# An antibody Fv against a Flavobacterium TonB domain protein

The starting design was an antibody Fv seated over the C-terminal end of its target, a TonB C-terminal domain-containing protein from Flavobacterium.

Target: MKKILFSAITLFIVSFASAQATATYIDDAPYNFEEVEIRPEFPGGNNELMSYIGKNFKIPDYEGNGGTLKIAFIIEIDGSITNVKVVKDLGEGTGAEAKRVISSSPKWSSGENRGKKVRVLYELPIKIASQG

Starting design: VH: QVQLVQSGAEVKKPGASVKVSCKASGYTFTGYNMHWVRQAPGQGLEWMGRIRPSKGTTKYAPRLQDRVTMTRDTSTSTVYMELSSLRSEDTAVYYCARFNSKTHSLDYWGQGTTVTVSS VL: DVVMTQSPLSLPVTLGQPASISCKSSQSLLGWLGKNPLNWFQQRPGQSPRRLIYEGSNRASGVPDRFSGSGSGTDFTLKISRVEAEDVGVYYCMQLLESPYTFGQGTRLEIK

Computed backbone of the complex, before any changes:
Amino acid sequence: MKKILFSAITLFIVSFASAQATATYIDDAPYNFEEVEIRPEFPGGNNELMSYIGKNFKIPDYEGNGGTLKIAFIIEIDGSITNVKVVKDLGEGTGAEAKRVISSSPKWSSGENRGKKVRVLYELPIKIASQG
Amino acid sequence: QVQLVQSGAEVKKPGASVKVSCKASGYTFTGYNMHWVRQAPGQGLEWMGRIRPSKGTTKYAPRLQDRVTMTRDTSTSTVYMELSSLRSEDTAVYYCARFNSKTHSLDYWGQGTTVTVSS
Amino acid sequence: DVVMTQSPLSLPVTLGQPASISCKSSQSLLGWLGKNPLNWFQQRPGQSPRRLIYEGSNRASGVPDRFSGSGSGTDFTLKISRVEAEDVGVYYCMQLLESPYTFGQGTRLEIK
Repeated sequence: MKKILFSAITLFIVSFASAQATATYIDDAPYNFEEVEIRPEFPGGNNELMSYIGKNFKIPDYEGNGGTLKIAFIIEIDGSITNVKVVKDLGEGTGAEAKRVISSSPKWSSGENRGKKVRVLYELPIKIASQG
Repeated sequence: QVQLVQSGAEVKKPGASVKVSCKASGYTFTGYNMHWVRQAPGQGLEWMGRIRPSKGTTKYAPRLQDRVTMTRDTSTSTVYMELSSLRSEDTAVYYCARFNSKTHSLDYWGQGTTVTVSS
Repeated sequence: DVVMTQSPLSLPVTLGQPASISCKSSQSLLGWLGKNPLNWFQQRPGQSPRRLIYEGSNRASGVPDRFSGSGSGTDFTLKISRVEAEDVGVYYCMQLLESPYTFGQGTRLEIK
């Protein structure tokens, strides 16, 4: 009797550890922006996003040729911006400035799938003019 | 009030160099980038490069970068464009033009300097 | 390089009639500042170029109100509502988005 009870407890502990390891693997990965049913939006839409970036993006000593910078970030369930990363930098501090401006963004509307708010990964292109 | 006054016409032989000056007045010289643009006889406009007078930093058109040098003298409010290893196809009118960052445009142009390259 | 393509290259116009010049870029000029760094210049016979339009649609100081610029992205238009004799010359568009900066081929406006 005592040996069978000890074996049953050991099996339960191993099964519980396996289930927890599996559960922690599957959690909260963000959806790609193109895959969500309702996409996140900057307050007032894309025109206001362009205006926000235009007003706040400052590189007074930029000597580069211009081009397209790419910045990736997560729009969280509460609309906050996290995990801001420069994917394609144009140099001369343009990547750091883009990161600063995007990290300071007001809250976006959240993305939704099947009536639930979801985390969304977005990769934003920013076209930067040469300073002339 | 803003004026860009360029040096006079030049006649050069192939293989020589030319240095054109552009003297600025009526504004804060170091606050505005200066561009150089040329126009061959009967042809359109070609951007050659620009200089930032505050730092002396330059950007050149790739087609010309091996032969063009732009400099400035902040004490005389003057920019210079030097083109070396001249060829007959370098015969053109050469213009300086001021860049205005507020309008993102070339707002004032010099009167032009004719450079003729002939044997 | 950004290629700027103007049409027409030759534009004969009757005095008092409207004129329209197209400029197309090989890539979008729209920057995140909400501006198109596209300029229009007029070059009268024997003269230096003169700025007409900056940022696609803004008329420069001292330019008559019969001149207007429009367009965004890749397609831009310069219009003259009523052509006058003093408007004879060559008109150039220029992009100032990316180095090397580039001009259109020019449009020669002439009176019929």

Binder residues carry H: or L: for the heavy or light chain, target residues have no prefix, and numbering is sequential along each chain. All structures and effects were computed, and none was confirmed experimentally.

Both chains closed around the target's tail, S130 to G132. CDR-H2 faced E63, CDR-L3 lay between the tail and the N65 loop, and CDR-L1 reached the M50 helix and the K127 strand.

## Step 1: H:F99T

H:F99 in CDR-H3 rested against Q131 and G132. Predicted affinity after its replacement by threonine stood below that of the running best. No reliable pose emerged, so lost aromatic packing is only a plausible explanation.

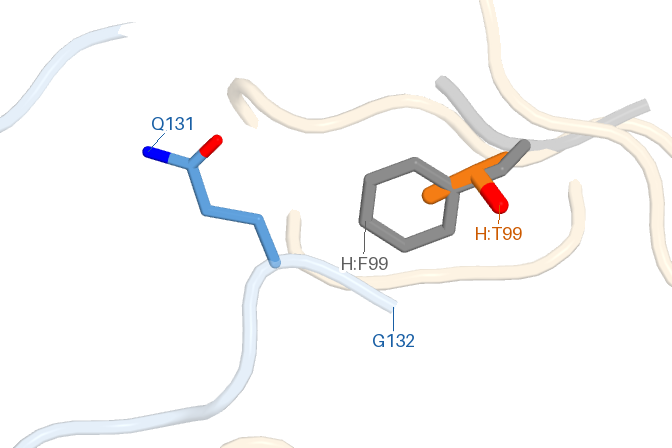
H:F99T beside Q131 and G132, with the old side chain gray, the new one orange and target residues blue. Each close-up shows one of several predicted models, with close polar atoms joined by dashes; some don't hold up in repeat predictions, and the text doesn't count them.

## Step 2: L:S99F

L:S99 in CDR-L3 touched N65 and shared a backbone hydrogen bond with it. Given phenylalanine, binding was expected to improve, and this became the running best. The new residue kept both contacts and also reached S130 and G132, probably filling space between loop and tail.

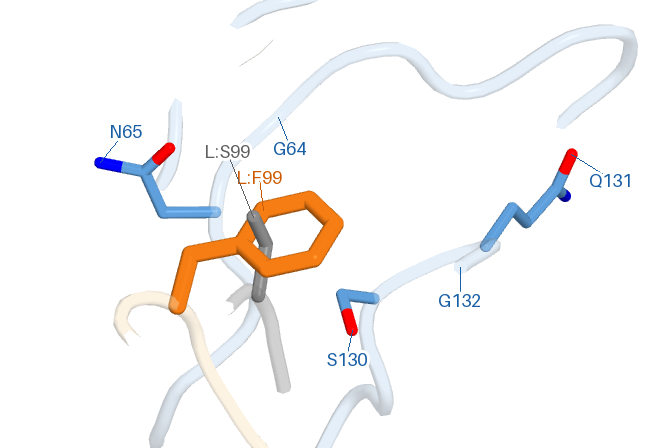
L:S99F with G64, N65 and S130 to G132.

## Step 3: L:E98T

Neighbouring L:E98 lay against G66 and G67. Modelled binding with threonine was preserved, and the running best stayed unchanged. Threonine reached only G66, suggesting that neither the charge nor the extra length mattered much.

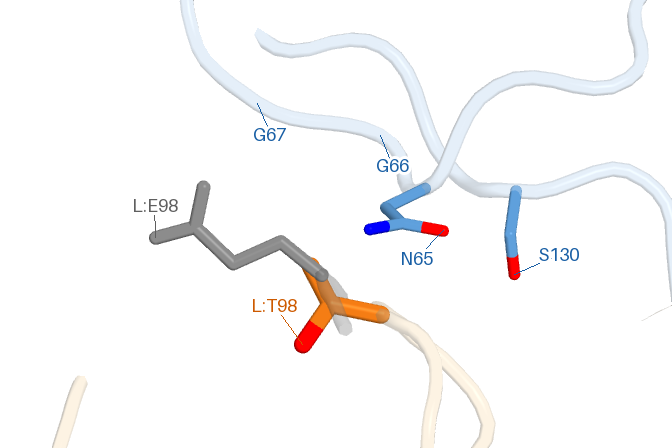
L:E98T with N65, G66, G67 and S130.

## Step 4: H:T57S

H:T57 in CDR-H2 hydrogen-bonded to E63. Predicted affinity with serine stood level with the running best, so threonine stayed. Serine made the same bond, which implied that the methyl group was dispensable.

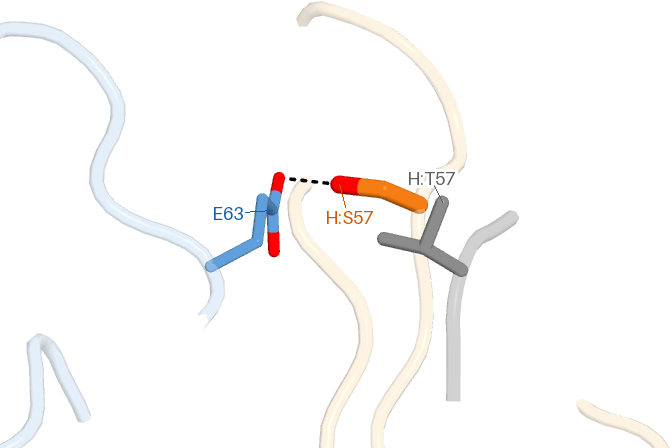
H:T57S beside E63.

## Step 5: L:L96G + L:F99D

L:L96 only grazed A129 and S130, while L:F99 spanned N65, S130 and G132. Given glycine and aspartate, the model expected diminished binding, and both were dropped. L:G96 remained marginal. L:D99 held N65 and hydrogen-bonded to S130 but no longer packed against the tail, and H:R50 lost its salt bridge to E63. Losing the ring may have hurt, though glycine could also have loosened the loop.

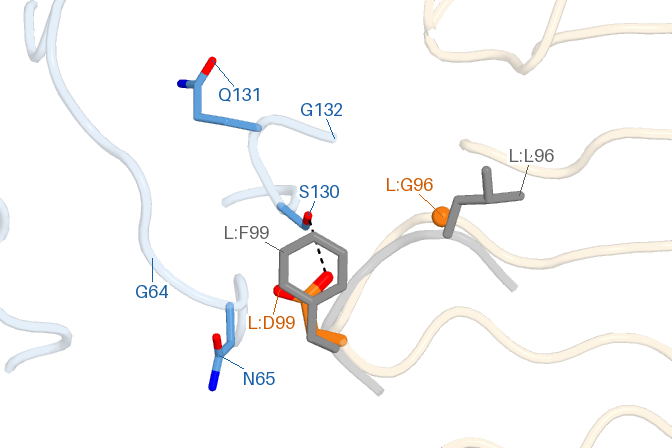
L:L96G + L:F99D with G64, N65 and S130 to G132.

## Step 6: L:L33Y + L:P37L

In CDR-L1, L:L33 sat against helix residue G54, and L:P37 had no consistent target contact. Computed binding under the two replacements improved, and both were carried forward. Tyrosine still covered G54, leucine brushed A129, and H:R52 gained a hydrogen bond to Q131. The loop may have settled better, but neither replacement can be credited alone.

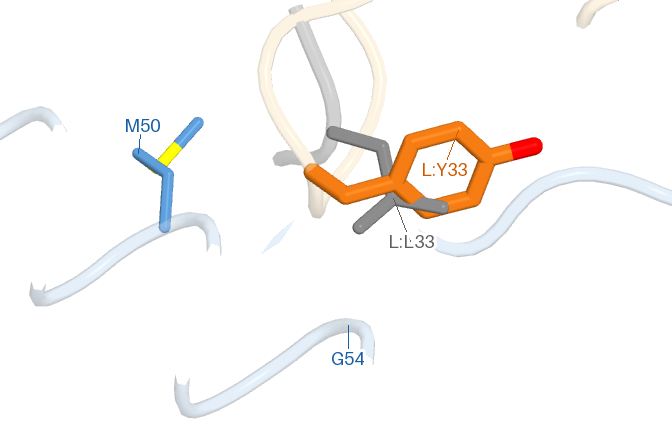
L:L33Y with M50 and G54.

## Step 7: L:S28G + L:L30I

L:S28 and L:L30 only skimmed K127 in the running best. Predicted affinity after both replacements was about the same, and neither was kept. Both new residues stayed at the fringe of K127, with isoleucine also brushing M50, consistent with a tolerant edge of the interface.

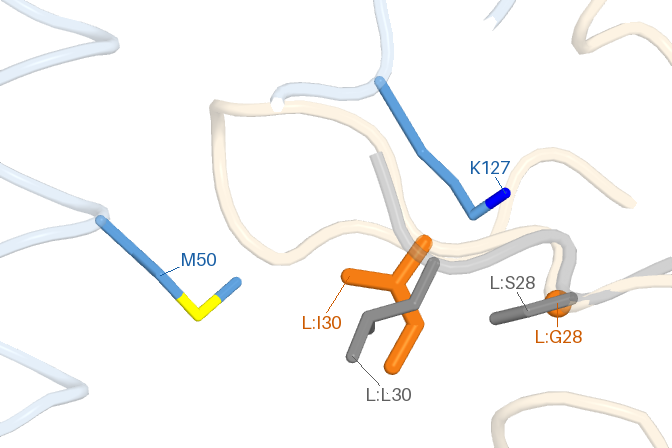
L:S28G + L:L30I with M50 and K127.

## Step 8: H:K59Y

H:K59 in CDR-H2 hydrogen-bonded to N65 and the E63 backbone. Given tyrosine, expected binding was greatly diminished, so lysine stayed. The ring leaned on N65 but made neither bond, and the salt bridge from H:R50 to E63 disappeared, although H:K55 gained one. This acidic loop seemed to prefer a flexible, positively charged donor here.

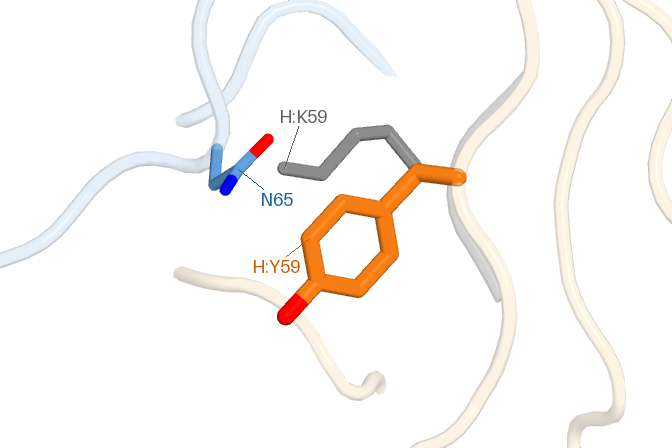
H:K59Y beside N65, with the old binder laid onto the new pose.

## Step 9: L:F99S

This replacement returned L:F99, which contacted N65, S130 and G132, to serine. Predicted binding was impaired, and phenylalanine was retained. Serine kept the N65 contacts but lost those with the tail, supporting the idea that the ring helped by bridging the two segments.

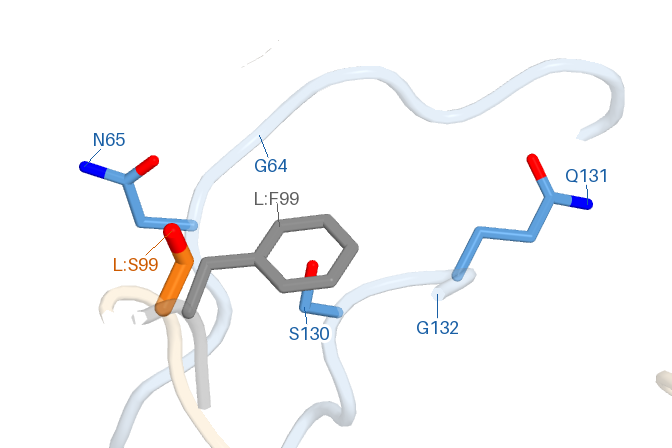
L:F99S with G64, N65 and S130 to G132.

## Step 10: L:L97K

L:L97 in CDR-L3 lay across K127 and A129 while its backbone bonded to S130. Modelled affinity with lysine fell below that of the running best, which kept leucine. The S130 bonds survived, but the packing vanished, as did the backbone bond between L:W32 and K127. A positive charge probably made a poor substitute for a nonpolar surface beside K127.

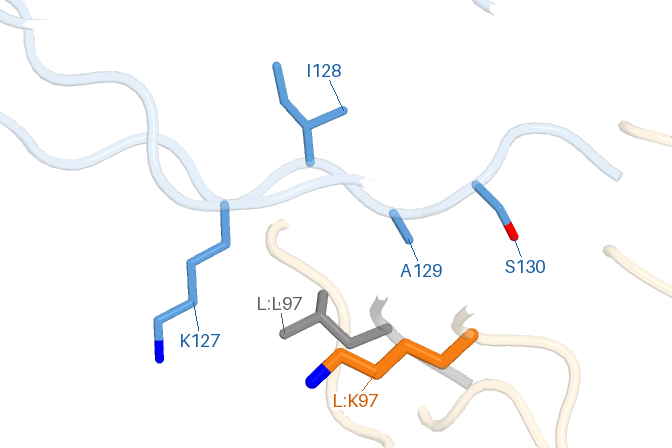
L:L97K with K127 to S130.

## Step 11: L:S28E + L:W32K

L:S28 scarcely reached K127, whereas L:W32 contacted G54, F57, K127 and I128 and paired with the K127 backbone. Given glutamate and lysine, the model expected essentially unaltered binding, and the pair was not adopted. L:E28 stayed peripheral. L:K32 kept only the G54 contact and added a hydrogen bond to the F57 backbone. Unless glutamate compensated, the large ring contributed less than its contacts suggested.

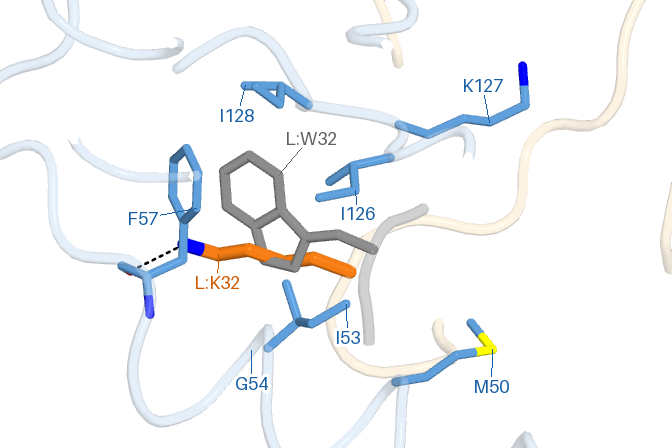
L:W32K with M50, I53, G54, F57 and I126 to I128.

## Step 12: L:W32V

The same tryptophan, lying between helix and strand, was next replaced by valine alone. Predicted binding improved, giving a new running best. Valine nestled against F57 and I126 and kept the K127 backbone bond. L:Y33 now touched F57 and bonded to its backbone, and L:L37 settled onto A129. The compact side chain probably let its neighbours approach more closely.

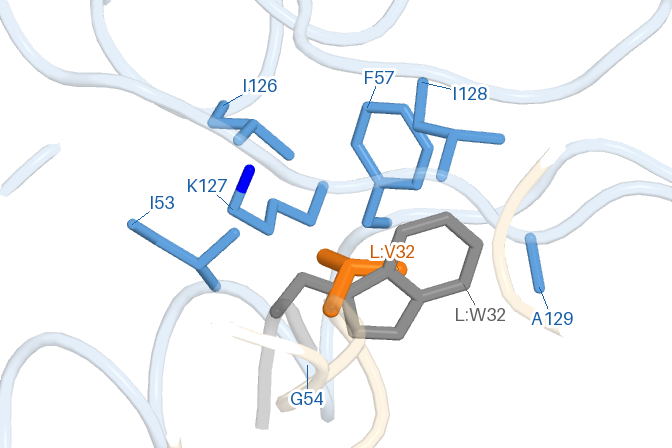
L:W32V with I53, G54, F57 and I126 to A129.

## Step 13: H:S54D

H:S54 in CDR-H2 made no lasting contact with the target. Predicted affinity with aspartate stood above that of the running best, and the replacement was kept. Aspartate made no lasting contact either, so the contacts do not explain the gain.

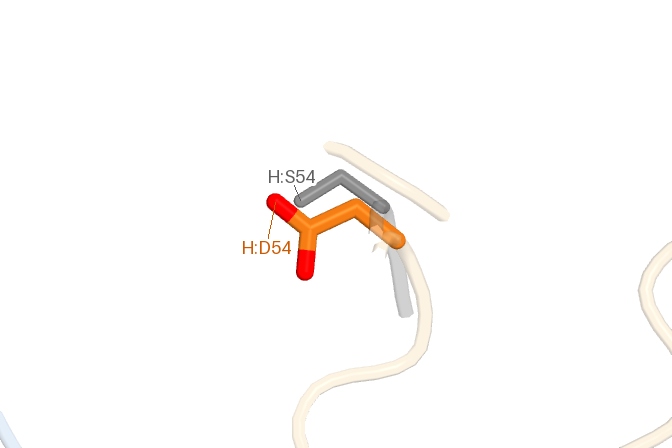
H:S54D, with no target residue close enough to draw.

## Step 14: L:F99G

L:F99, still spanning N65, S130 and G132, was replaced by glycine. Expected binding was sharply diminished, and the ring stayed. Of this residue's contacts, only the backbone bond to N65 survived. Glycine presumably left a gap and made CDR-L3 more flexible.

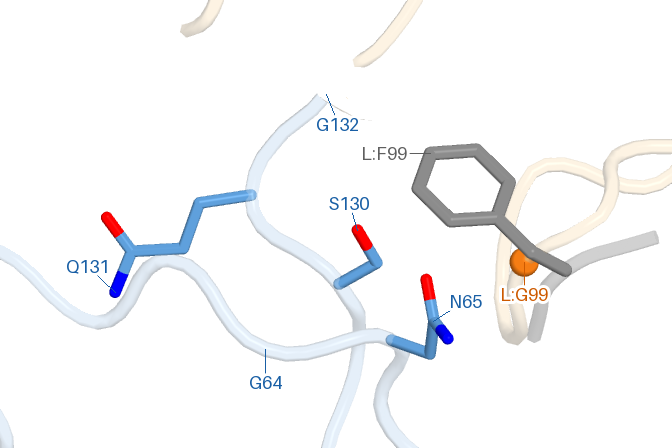
L:F99G with G64, N65 and S130 to G132.

## Step 15: H:R50E

H:R50 in CDR-H2 hydrogen-bonded to the backbones of Q131 and G132 and pressed against G132. Computed binding with glutamate was severely impaired, so arginine stayed. Glutamate still touched G132 but lost both bonds, and CDR-L3 lost contacts with A129 and S130. The reversal likely removed a needed donor and put negative charge near the terminal carboxylate.

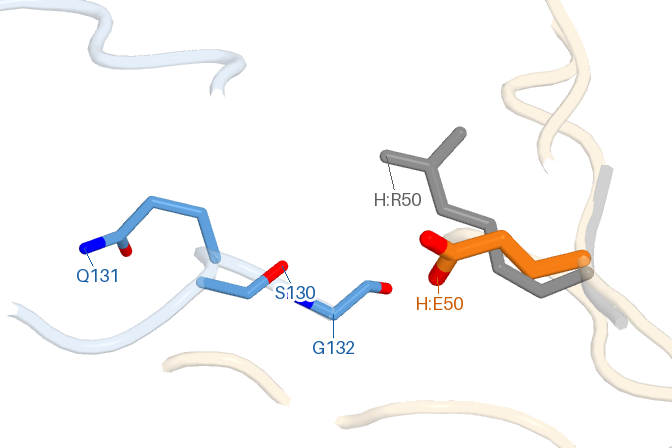
H:R50E with S130, Q131 and G132.

## H:S54D + L:W32V + L:L33Y + L:P37L + L:S99F

The best design overall came from step 13, and its predicted binding was far better than that of the start, with a confidently modelled interface.

Final design: VH: QVQLVQSGAEVKKPGASVKVSCKASGYTFTGYNMHWVRQAPGQGLEWMGRIRPDKGTTKYAPRLQDRVTMTRDTSTSTVYMELSSLRSEDTAVYYCARFNSKTHSLDYWGQGTTVTVSS VL: DVVMTQSPLSLPVTLGQPASISCKSSQSLLGVYGKNLLNWFQQRPGQSPRRLIYEGSNRASGVPDRFSGSGSGTDFTLKISRVEAEDVGVYYCMQLLEFPYTFGQGTRLEIK

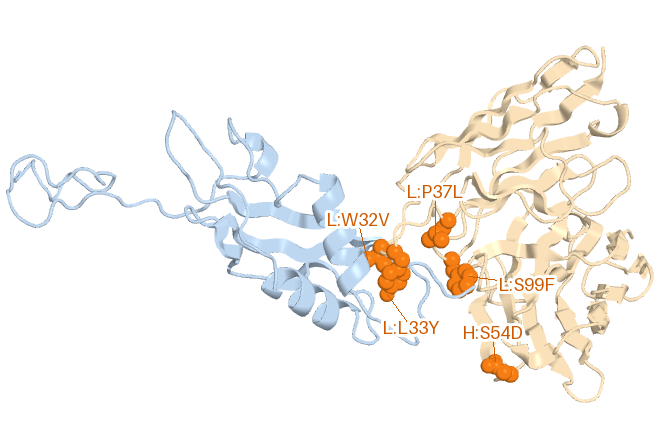
The final complex, with the target pale blue, the binder pale orange and side chains that differ from the start as orange spheres.

The predictions favored a binder that held the target's tail and the E63 to N65 loop together. That meant positively charged donors at H:50 and H:59, aromatic rings at H:99 and L:99, and a nonpolar side chain at L:97. Beside F57 and I126, they favored compact valine at L:32, in a loop carrying the jointly introduced L:Y33 and L:L37. Aspartate at H:54 was preferred for reasons unclear, while H:57, L:28, L:30 and L:98 tolerated what was tried.

They disfavored shrinking either ring at position 99, putting an acid at H:50 or lysine at L:97, and trading the hydrogen bonds of H:K59 for aromatic bulk.